Researcher: The target is a YCII-related domain-containing protein from Nocardioides.

Target sequence: MNFLLLLGGPDHHDRWDALSKDERDQAHADFIAFEKALVERGTRLAGDAVGRPETARTIHTDGTVTEGPFAESVEQLGGFILIDVPTIDDATELADLLPKRFATEIRPCLEVKLS

Starting binder: SEELAEARRSLYEYGIEMLEENGASKKLIDAAKDFAAYGPSFSRSRVRAIASIFLSAAESEEQREEIRSRLRKAQ

Structure prediction before any mutation:
Amino acid sequence: MNFLLLLGGPDHHDRWDALSKDERDQAHADFIAFEKALVERGTRLAGDAVGRPETARTIHTDGTVTEGPFAESVEQLGGFILIDVPTIDDATELADLLPKRFATEIRPCLEVKLS
Amino acid sequence: SEELAEARRSLYEYGIEMLEENGASKKLIDAAKDFAAYGPSFSRSRVRAIASIFLSAAESEEQREEIRSRLRKAQ
Repeated sequence: MNFLLLLGGPDHHDRWDALSKDERDQAHADFIAFEKALVERGTRLAGDAVGRPETARTIHTDGTVTEGPFAESVEQLGGFILIDVPTIDDATELADLLPKRFATEIRPCLEVKLS
Repeated sequence: SEELAEARRSLYEYGIEMLEENGASKKLIDAAKDFAAYGPSFSRSRVRAIASIFLSAAESEEQREEIRSRLRKAQ
């Protein structure tokens, strides 16, 4: 079952850039621990860090284009990881290994099939 | 394949050496070494995951380009 992990938080990119080297090293180590634990439970399908909210463009339902993200939120998106694991409980246990300074949303994918 | 496994070892060895040169914490270096011990048998997506972490930890464009070059052979 596919799960989209959305990582972020308040002022995400500013807070990430302000990390000390030791804090950044800890975050990298936590990502490695996540990837290692994922080996036993499923598959990593994709993932990337994303740019600051102001680098986004939104095409609205009336066709207008604005700078900035789709949703207004206190929490800013910093990255995503797409995983294939058996259950949402598996995804939640894995996500708990990610750096504590991120909020992580765990969203089941619908896996829409046309046939 | 043996060529793919060697390319993956080469990526991991460079990435760990880069972390050491950059003065990374012992915790990060140890985590990277532990992951690399299983790495030659990992799927393509997991090899790309560790490479992404190395890219994030890189401190120069030369380090990033070296990681990208080794990743192209390792996947």

All structures and outcomes here are computed predictions, with nothing measured experimentally.

The first candidate combines Leu28Arg, Ala31Leu, Ala49Gly and Glu59Gln. Binder Leu28 and Ala31 lie along the target helix from Asp25 to Ile32, Ala49 touches target Glu35 and Arg44, and Glu59 pairs with target Lys21. What happens?

Modeller: It is a far poorer predicted binder, with no reliable placement on the target. Crowding against the helix may contribute, but no change is isolated.

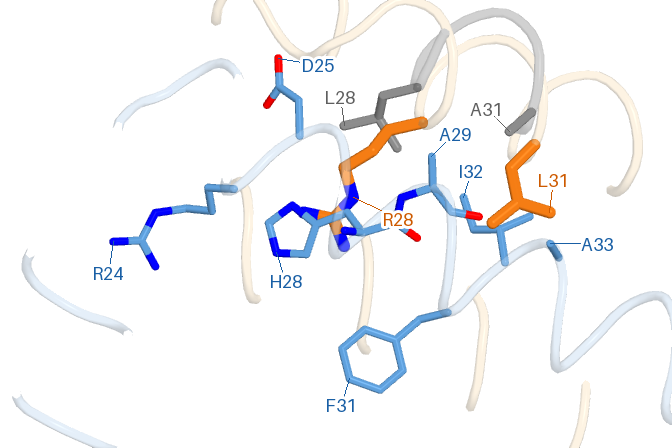
Leu28Arg and Ala31Leu overlaid on the earlier pose near target His28, Ala29 and Ile32, with old side chains gray, new ones orange and target residues blue. Dashes in these pictures mark polar contacts in a single prediction; only those that persist from model to model count as bonds in the text.

Researcher: What about Lys27Ile with Ser52Arg? Binder Lys27 hydrogen-bonds to target Gln26, while Ser52 has no steady partner.

Modeller: The pair is predicted to boost binding and becomes the baseline. Ile27 rests on target Ala29. Arg52 forms a salt bridge with target Asp48 and bonds to the Gly47 backbone, which may outweigh repulsion from nearby target Arg44.

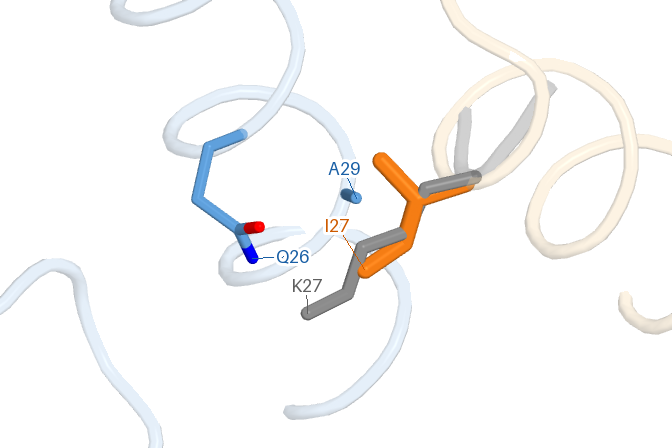
Lys27Ile beside target Gln26 and Ala29.

Researcher: Next come Ser45Asn and Ala57Trp. Binder Ser45 hydrogen-bonds to target Arg44, and Ala57 grazes target His28.

Modeller: Predicted binding diminishes sharply. Asn45 keeps the backbone bond, but its side chain turns to target Leu45. Trp57 spreads over target Lys21, Arg24 and Asp25 and bonds to His28, while binder Asn22 loses its bond to target Lys21. The large ring may displace its neighbours.

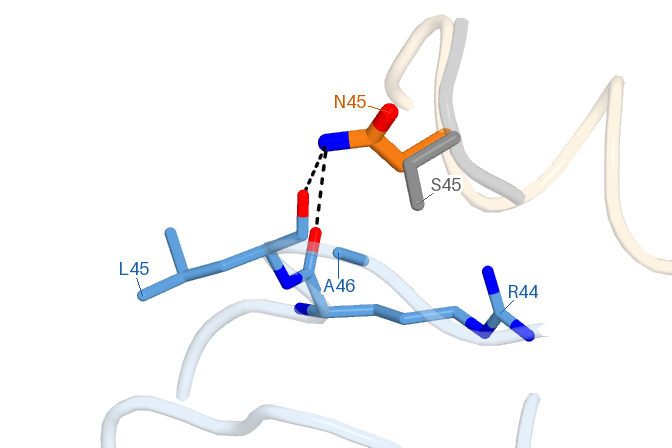
Ser45Asn beside target Arg44 and Leu45.

Researcher: And Leu28Lys with Arg52His? Binder Leu28 sits against target Asp25 and His28, and Arg52 pairs with target Asp48.

Modeller: This is a much poorer predicted binder, without a dependable bound arrangement. Lysine may put charge where a nonpolar surface fits better, and mostly neutral histidine is unlikely to preserve the salt bridge.

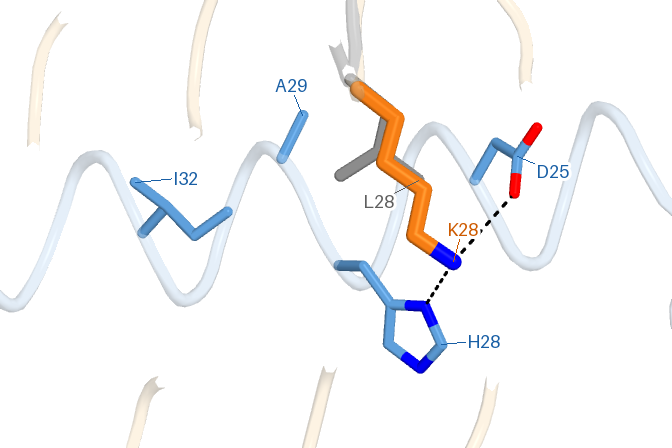
Leu28Lys near target Asp25, His28 and Ala29.

Researcher: How do Ile27Ala, Phe42Leu, Arg46Ile and Ser56Asn fare? On the target, the old residues respectively touch Ala29, touch Val39, bond to the Leu38 and Gly42 backbones, and bond to His28.

Modeller: Predicted binding is about the same, so the baseline stays. Ala27 and Asn56 make only glancing contact, but Leu42 and Ile46 both cover target Val39. Keeping that greasy patch covered may offset the lost hydrogen bonds.

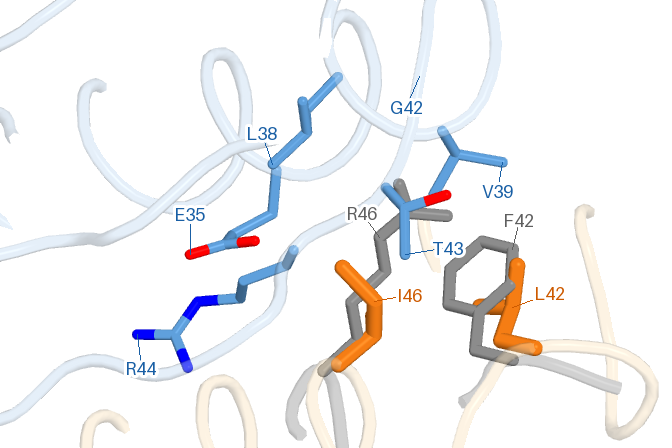
Arg46Ile and Phe42Leu around target Val39 and Arg44.

Researcher: Consider Ile27Val and Leu28Ala. Binder Ile27 contacts target Ala29, and Leu28 contacts target Asp25 and His28.

Modeller: Together they are predicted to diminish binding greatly. Val27 touches target Gln26 and Ala29, while Ala28 reaches only target Asp25. Losing the packing against target His28, with little to compensate, is a plausible cause.

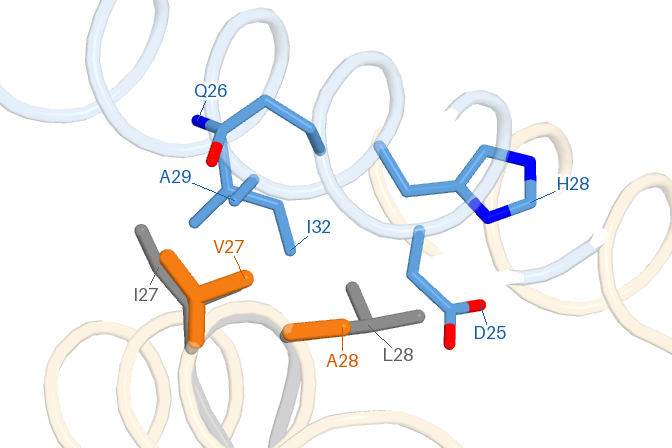
Leu28Ala and Ile27Val facing target Asp25, Gln26, His28 and Ala29.

Researcher: What of Ala49Arg and Ile50Leu? Binder Ala49 lies against target Glu35 and Arg44, and Ile50 against target Ile32.

Modeller: They make a far poorer predicted binder. Leu50 retains its contact, and Arg49 gains a salt bridge to target Glu35 but sits close to target Arg44. Repulsion there, or leucine's different branching, may cost more than the bridge provides.

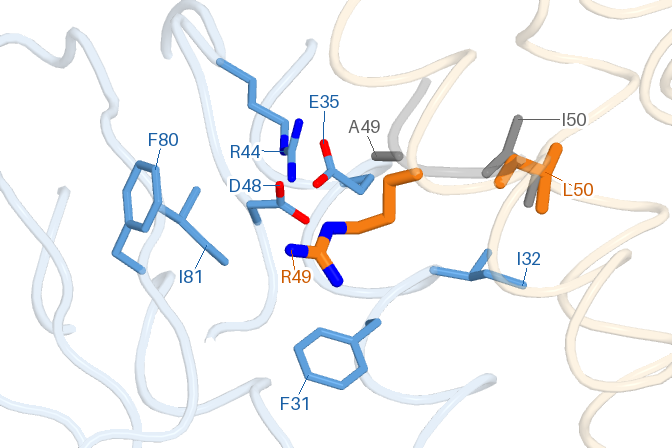
Ala49Arg and Ile50Leu near target Ile32, Glu35 and Arg44.

Researcher: Now take Ser45Trp and Arg52His. Binder Ser45 bonds to target Arg44, and Arg52 to target Gly47 and Asp48.

Modeller: Binding is predicted to diminish steeply. Both new rings merely brush the target, and those bonds disappear. This target strand probably needs well-placed polar partners more than bulk.

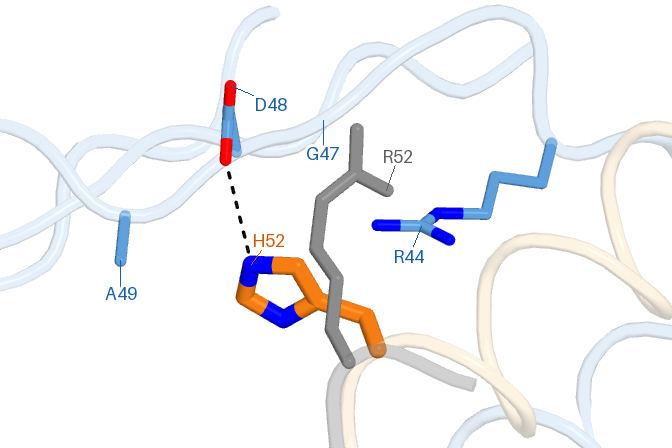
Arg52His beside target Gly47 and Asp48.

Researcher: Another candidate has Arg46Phe, Ala49His, Arg52Trp and Ser56Gln. The old residues' target partners include, in order, the Leu38 and Gly42 backbones, Glu35, Asp48 and His28.

Modeller: It is a poorer predicted binder. His49 bonds to target Glu35 and Arg44, Phe46 leans on both, and Gln56 touches target His28. However, the hydrogen bonds from binder positions 46, 52 and 56 are gone, as is the salt bridge to target Asp48, which may outweigh the gains.

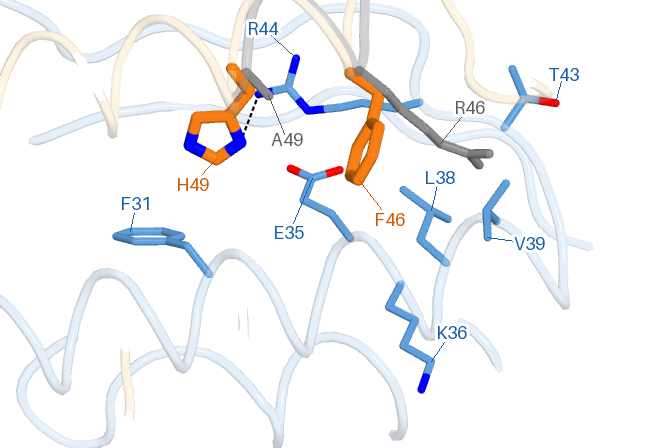
Arg46Phe and Ala49His near target Phe31, Glu35 and Arg44.

Researcher: What about Ile27Glu, Tyr38Leu, Ser41Arg and Arg52Asn? Binder Ile27 touches target Ala29 and Arg52 pairs with target Asp48, while the other two lack steady contacts.

Modeller: This better predicted binder becomes the baseline. Glu27 hydrogen-bonds to target Gln26, despite the like charge of target Asp30 nearby, and Asn52 bonds to target Asp48. Binder Leu38 skims target Lys36, and Arg41 has no stable partner. Asparagine may help by holding the strand without repelling target Arg44, though the credit belongs to the set.

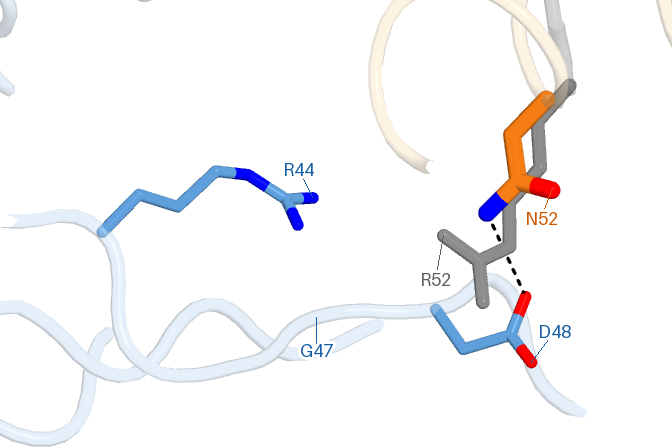
Arg52Asn near target Arg44 and Asp48.

Researcher: Next are Ser25Tyr, Phe35Gln, Arg46Val and Ser56His. Binder Phe35 covers target Ile32, Glu35 and Lys36. The others bond respectively to the target's Asp25, its Leu38 and Gly42 backbones, and its His28.

Modeller: Predicted binding is greatly diminished. Tyr25 keeps its backbone bond, but Val46 and His56 lose their hydrogen bonds. Gln35 bonds to the target Lys36 backbone and packs only against Ile32, while Val46 falls short of target Val39. Thinner nonpolar coverage may be part of the problem.

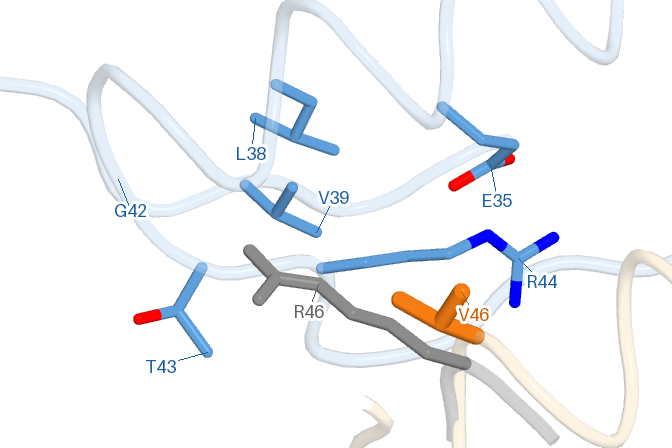
Arg46Val near target Val39 and Arg44.

Researcher: And Ala24Val, Ala32Asp, Arg46Gln and Ile53Ala? Both alanines hardly reach the target. Binder Arg46 bonds to its backbone, and Ile53 nestles against target His28, Phe31 and Ile32.

Modeller: The result is a much poorer predicted binder. Val24 touches target Asp25, Gln46 bonds to target Glu35, and Asp32 and Ala53 bond to target His28. Isoleucine's packing is lost, and Asp32 puts charge against target Ile32, both likely unfavourable on a hydrophobic patch.

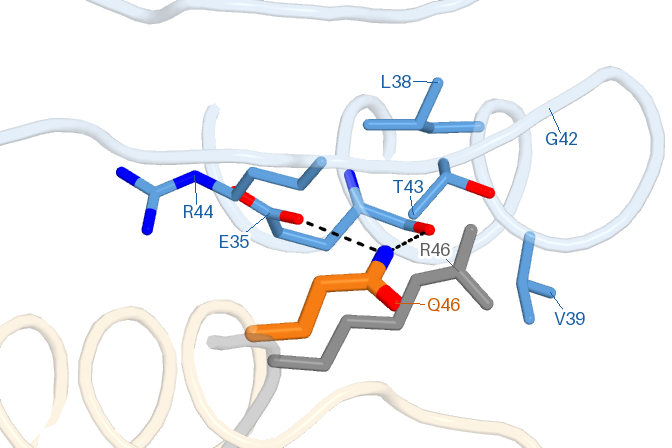
Arg46Gln beside target Glu35 and Arg44.

Researcher: How about Leu28Arg with Asp34Glu? Binder Leu28 lies on target Asp25, His28 and Ala29, and Asp34 just reaches target Lys36.

Modeller: They are predicted to diminish binding severely, and no trustworthy complex emerges. Every candidate with a long, positive residue at binder position 28 shares this result, suggesting a poor fit there, although each carries other changes.

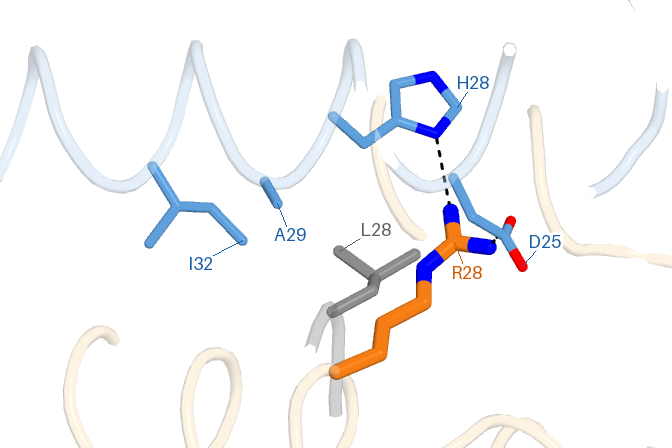
Leu28Arg near target Asp25, His28 and Ala29.

Researcher: What do Ser56Tyr and Ala57Leu do? Binder Ser56 hydrogen-bonds to target His28, which Ala57 lightly touches.

Modeller: They give a far poorer predicted binder. Both pack against target His28, but Tyr56 now bonds to target Trp16. Hydrogen bonds to target Lys21 and Asp48 vanish, so the added bulk may shift the binder.

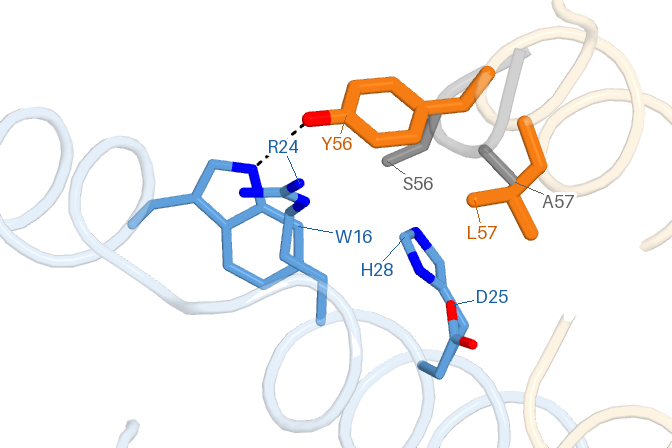
Ser56Tyr and Ala57Leu near target Trp16 and His28.

Researcher: Consider Ser43Asn with Arg46Gln. Binder Ser43 grazes target Arg44, and Arg46 bonds to the backbones of target Leu38 and Gly42.

Modeller: These changes are predicted to boost binding, and both enter the baseline. Asn43 bonds to the target Arg44 backbone and Gln46 to target Glu35. Binder Phe42 gains contact with target Lys36 and Val39, and Arg48 pairs with target Asp48. Neutral amides seem to suit this region of mixed charge, so the earlier Arg46Gln candidate probably suffers from its other changes.

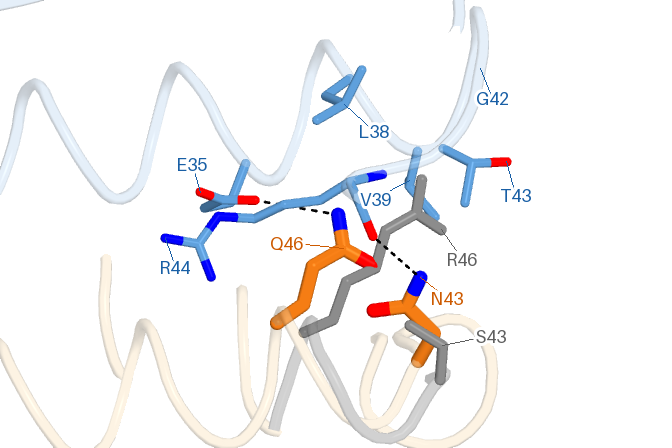
Arg46Gln and Ser43Asn around target Glu35 and Arg44.

Researcher: And Gly23Arg with Glu27Asp? Binder Gly23 brushes target Lys21, while Glu27 bonds to target Gln26 near Asp30.

Modeller: Predicted binding is essentially unchanged, and the baseline stands. Both new residues scarcely meet the target. Asp27 loses the hydrogen bond but also the close like charge, effects that may cancel.

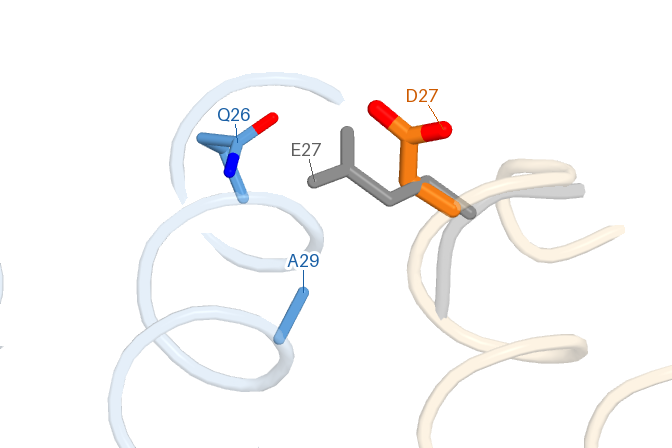
Glu27Asp beside target Gln26 and Ala29.

Researcher: What about Leu38Tyr and Asn43Tyr? Binder Leu38 now rests on target Lys36, and Asn43 bonds to the target Arg44 backbone.

Modeller: That candidate is a much poorer predicted binder. The tyrosines touch target Val39 and Thr43 respectively, but asparagine's bond is gone, and binder Arg41 loses its contact with target Val39 and its salt bridge to Glu40. The rings may displace more useful interactions.

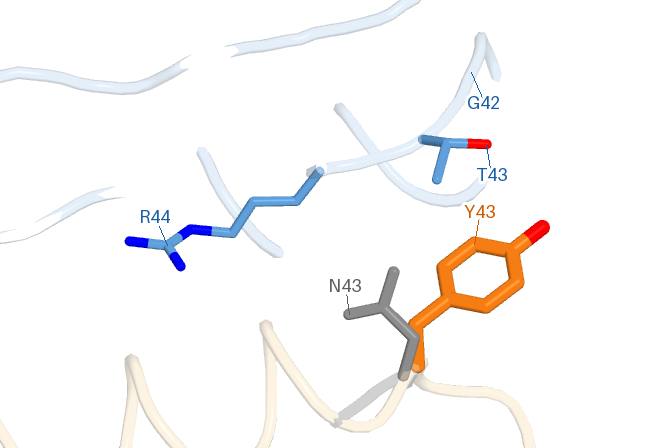
Asn43Tyr near target Thr43 and Arg44.

Researcher: Take Gly23Ser, Leu28Ala, Phe42Ile and Ala49Phe. On the target, the old residues respectively graze Lys21; cover Asp25, His28 and Ala29; touch Lys36 and Val39; and meet Glu35 and Arg44.

Modeller: Predicted binding holds roughly level, leaving the baseline in place. Ser23 stays peripheral, Ala28 touches only target Asp25, and Ile42 has no steady contact. Phe49 extends onto target Phe31 and Ile32, possibly making up for the packing lost elsewhere.

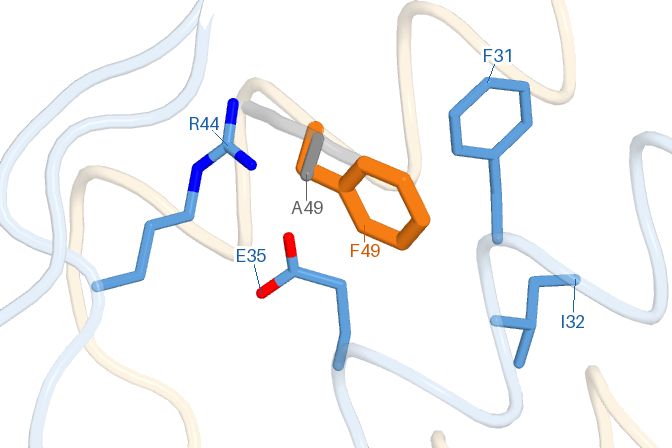
Ala49Phe against target Phe31, Ile32, Glu35 and Arg44.

Researcher: Which design comes out best overall?

Modeller: The one carrying Lys27Glu, Tyr38Leu, Ser41Arg, Ser43Asn, Arg46Gln and Ser52Asn, a far better predicted binder than the start.

Its sequence: SEELAEARRSLYEYGIEMLEENGASKELIDAAKDFAALGPRFNRSQVRAIANIFLSAAESEEQREEIRSRLRKAQ

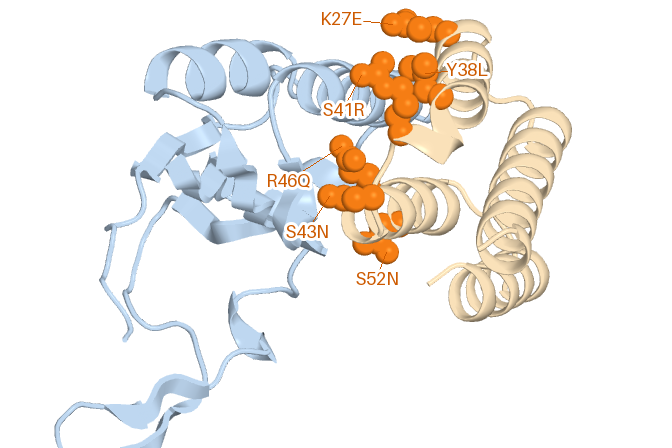
The final complex, with the target pale blue, the binder pale orange and side chains that differ from the start as orange spheres.

Researcher: What does this target want from a binder?

Modeller: The predictions favor a nonpolar core, with binder Leu28, Ala31, Phe35, Ile50 and Ile53 covering the target helix from His28 to Ile32, and binder Leu38 and Phe42 extending that cover toward target Lys36 and Val39.

Around it they favor modest polar side chains: Asn43 and Ser45 for target Arg44, Gln46 for target Glu35, and Ser56 for target His28. Binder Asp34, Arg41, Arg48 and Glu59 supply opposite charges for target Lys36, Glu40, Asp48 and Lys21 respectively. Binder position 27 accepts varied chemistry.

Because the changes come in groups, the cautions are inferences. The predictions favor avoiding positive charge at binder positions 28 and 49, large rings at 43, 45, 56 and 57, and any trimming of the core without replacement packing.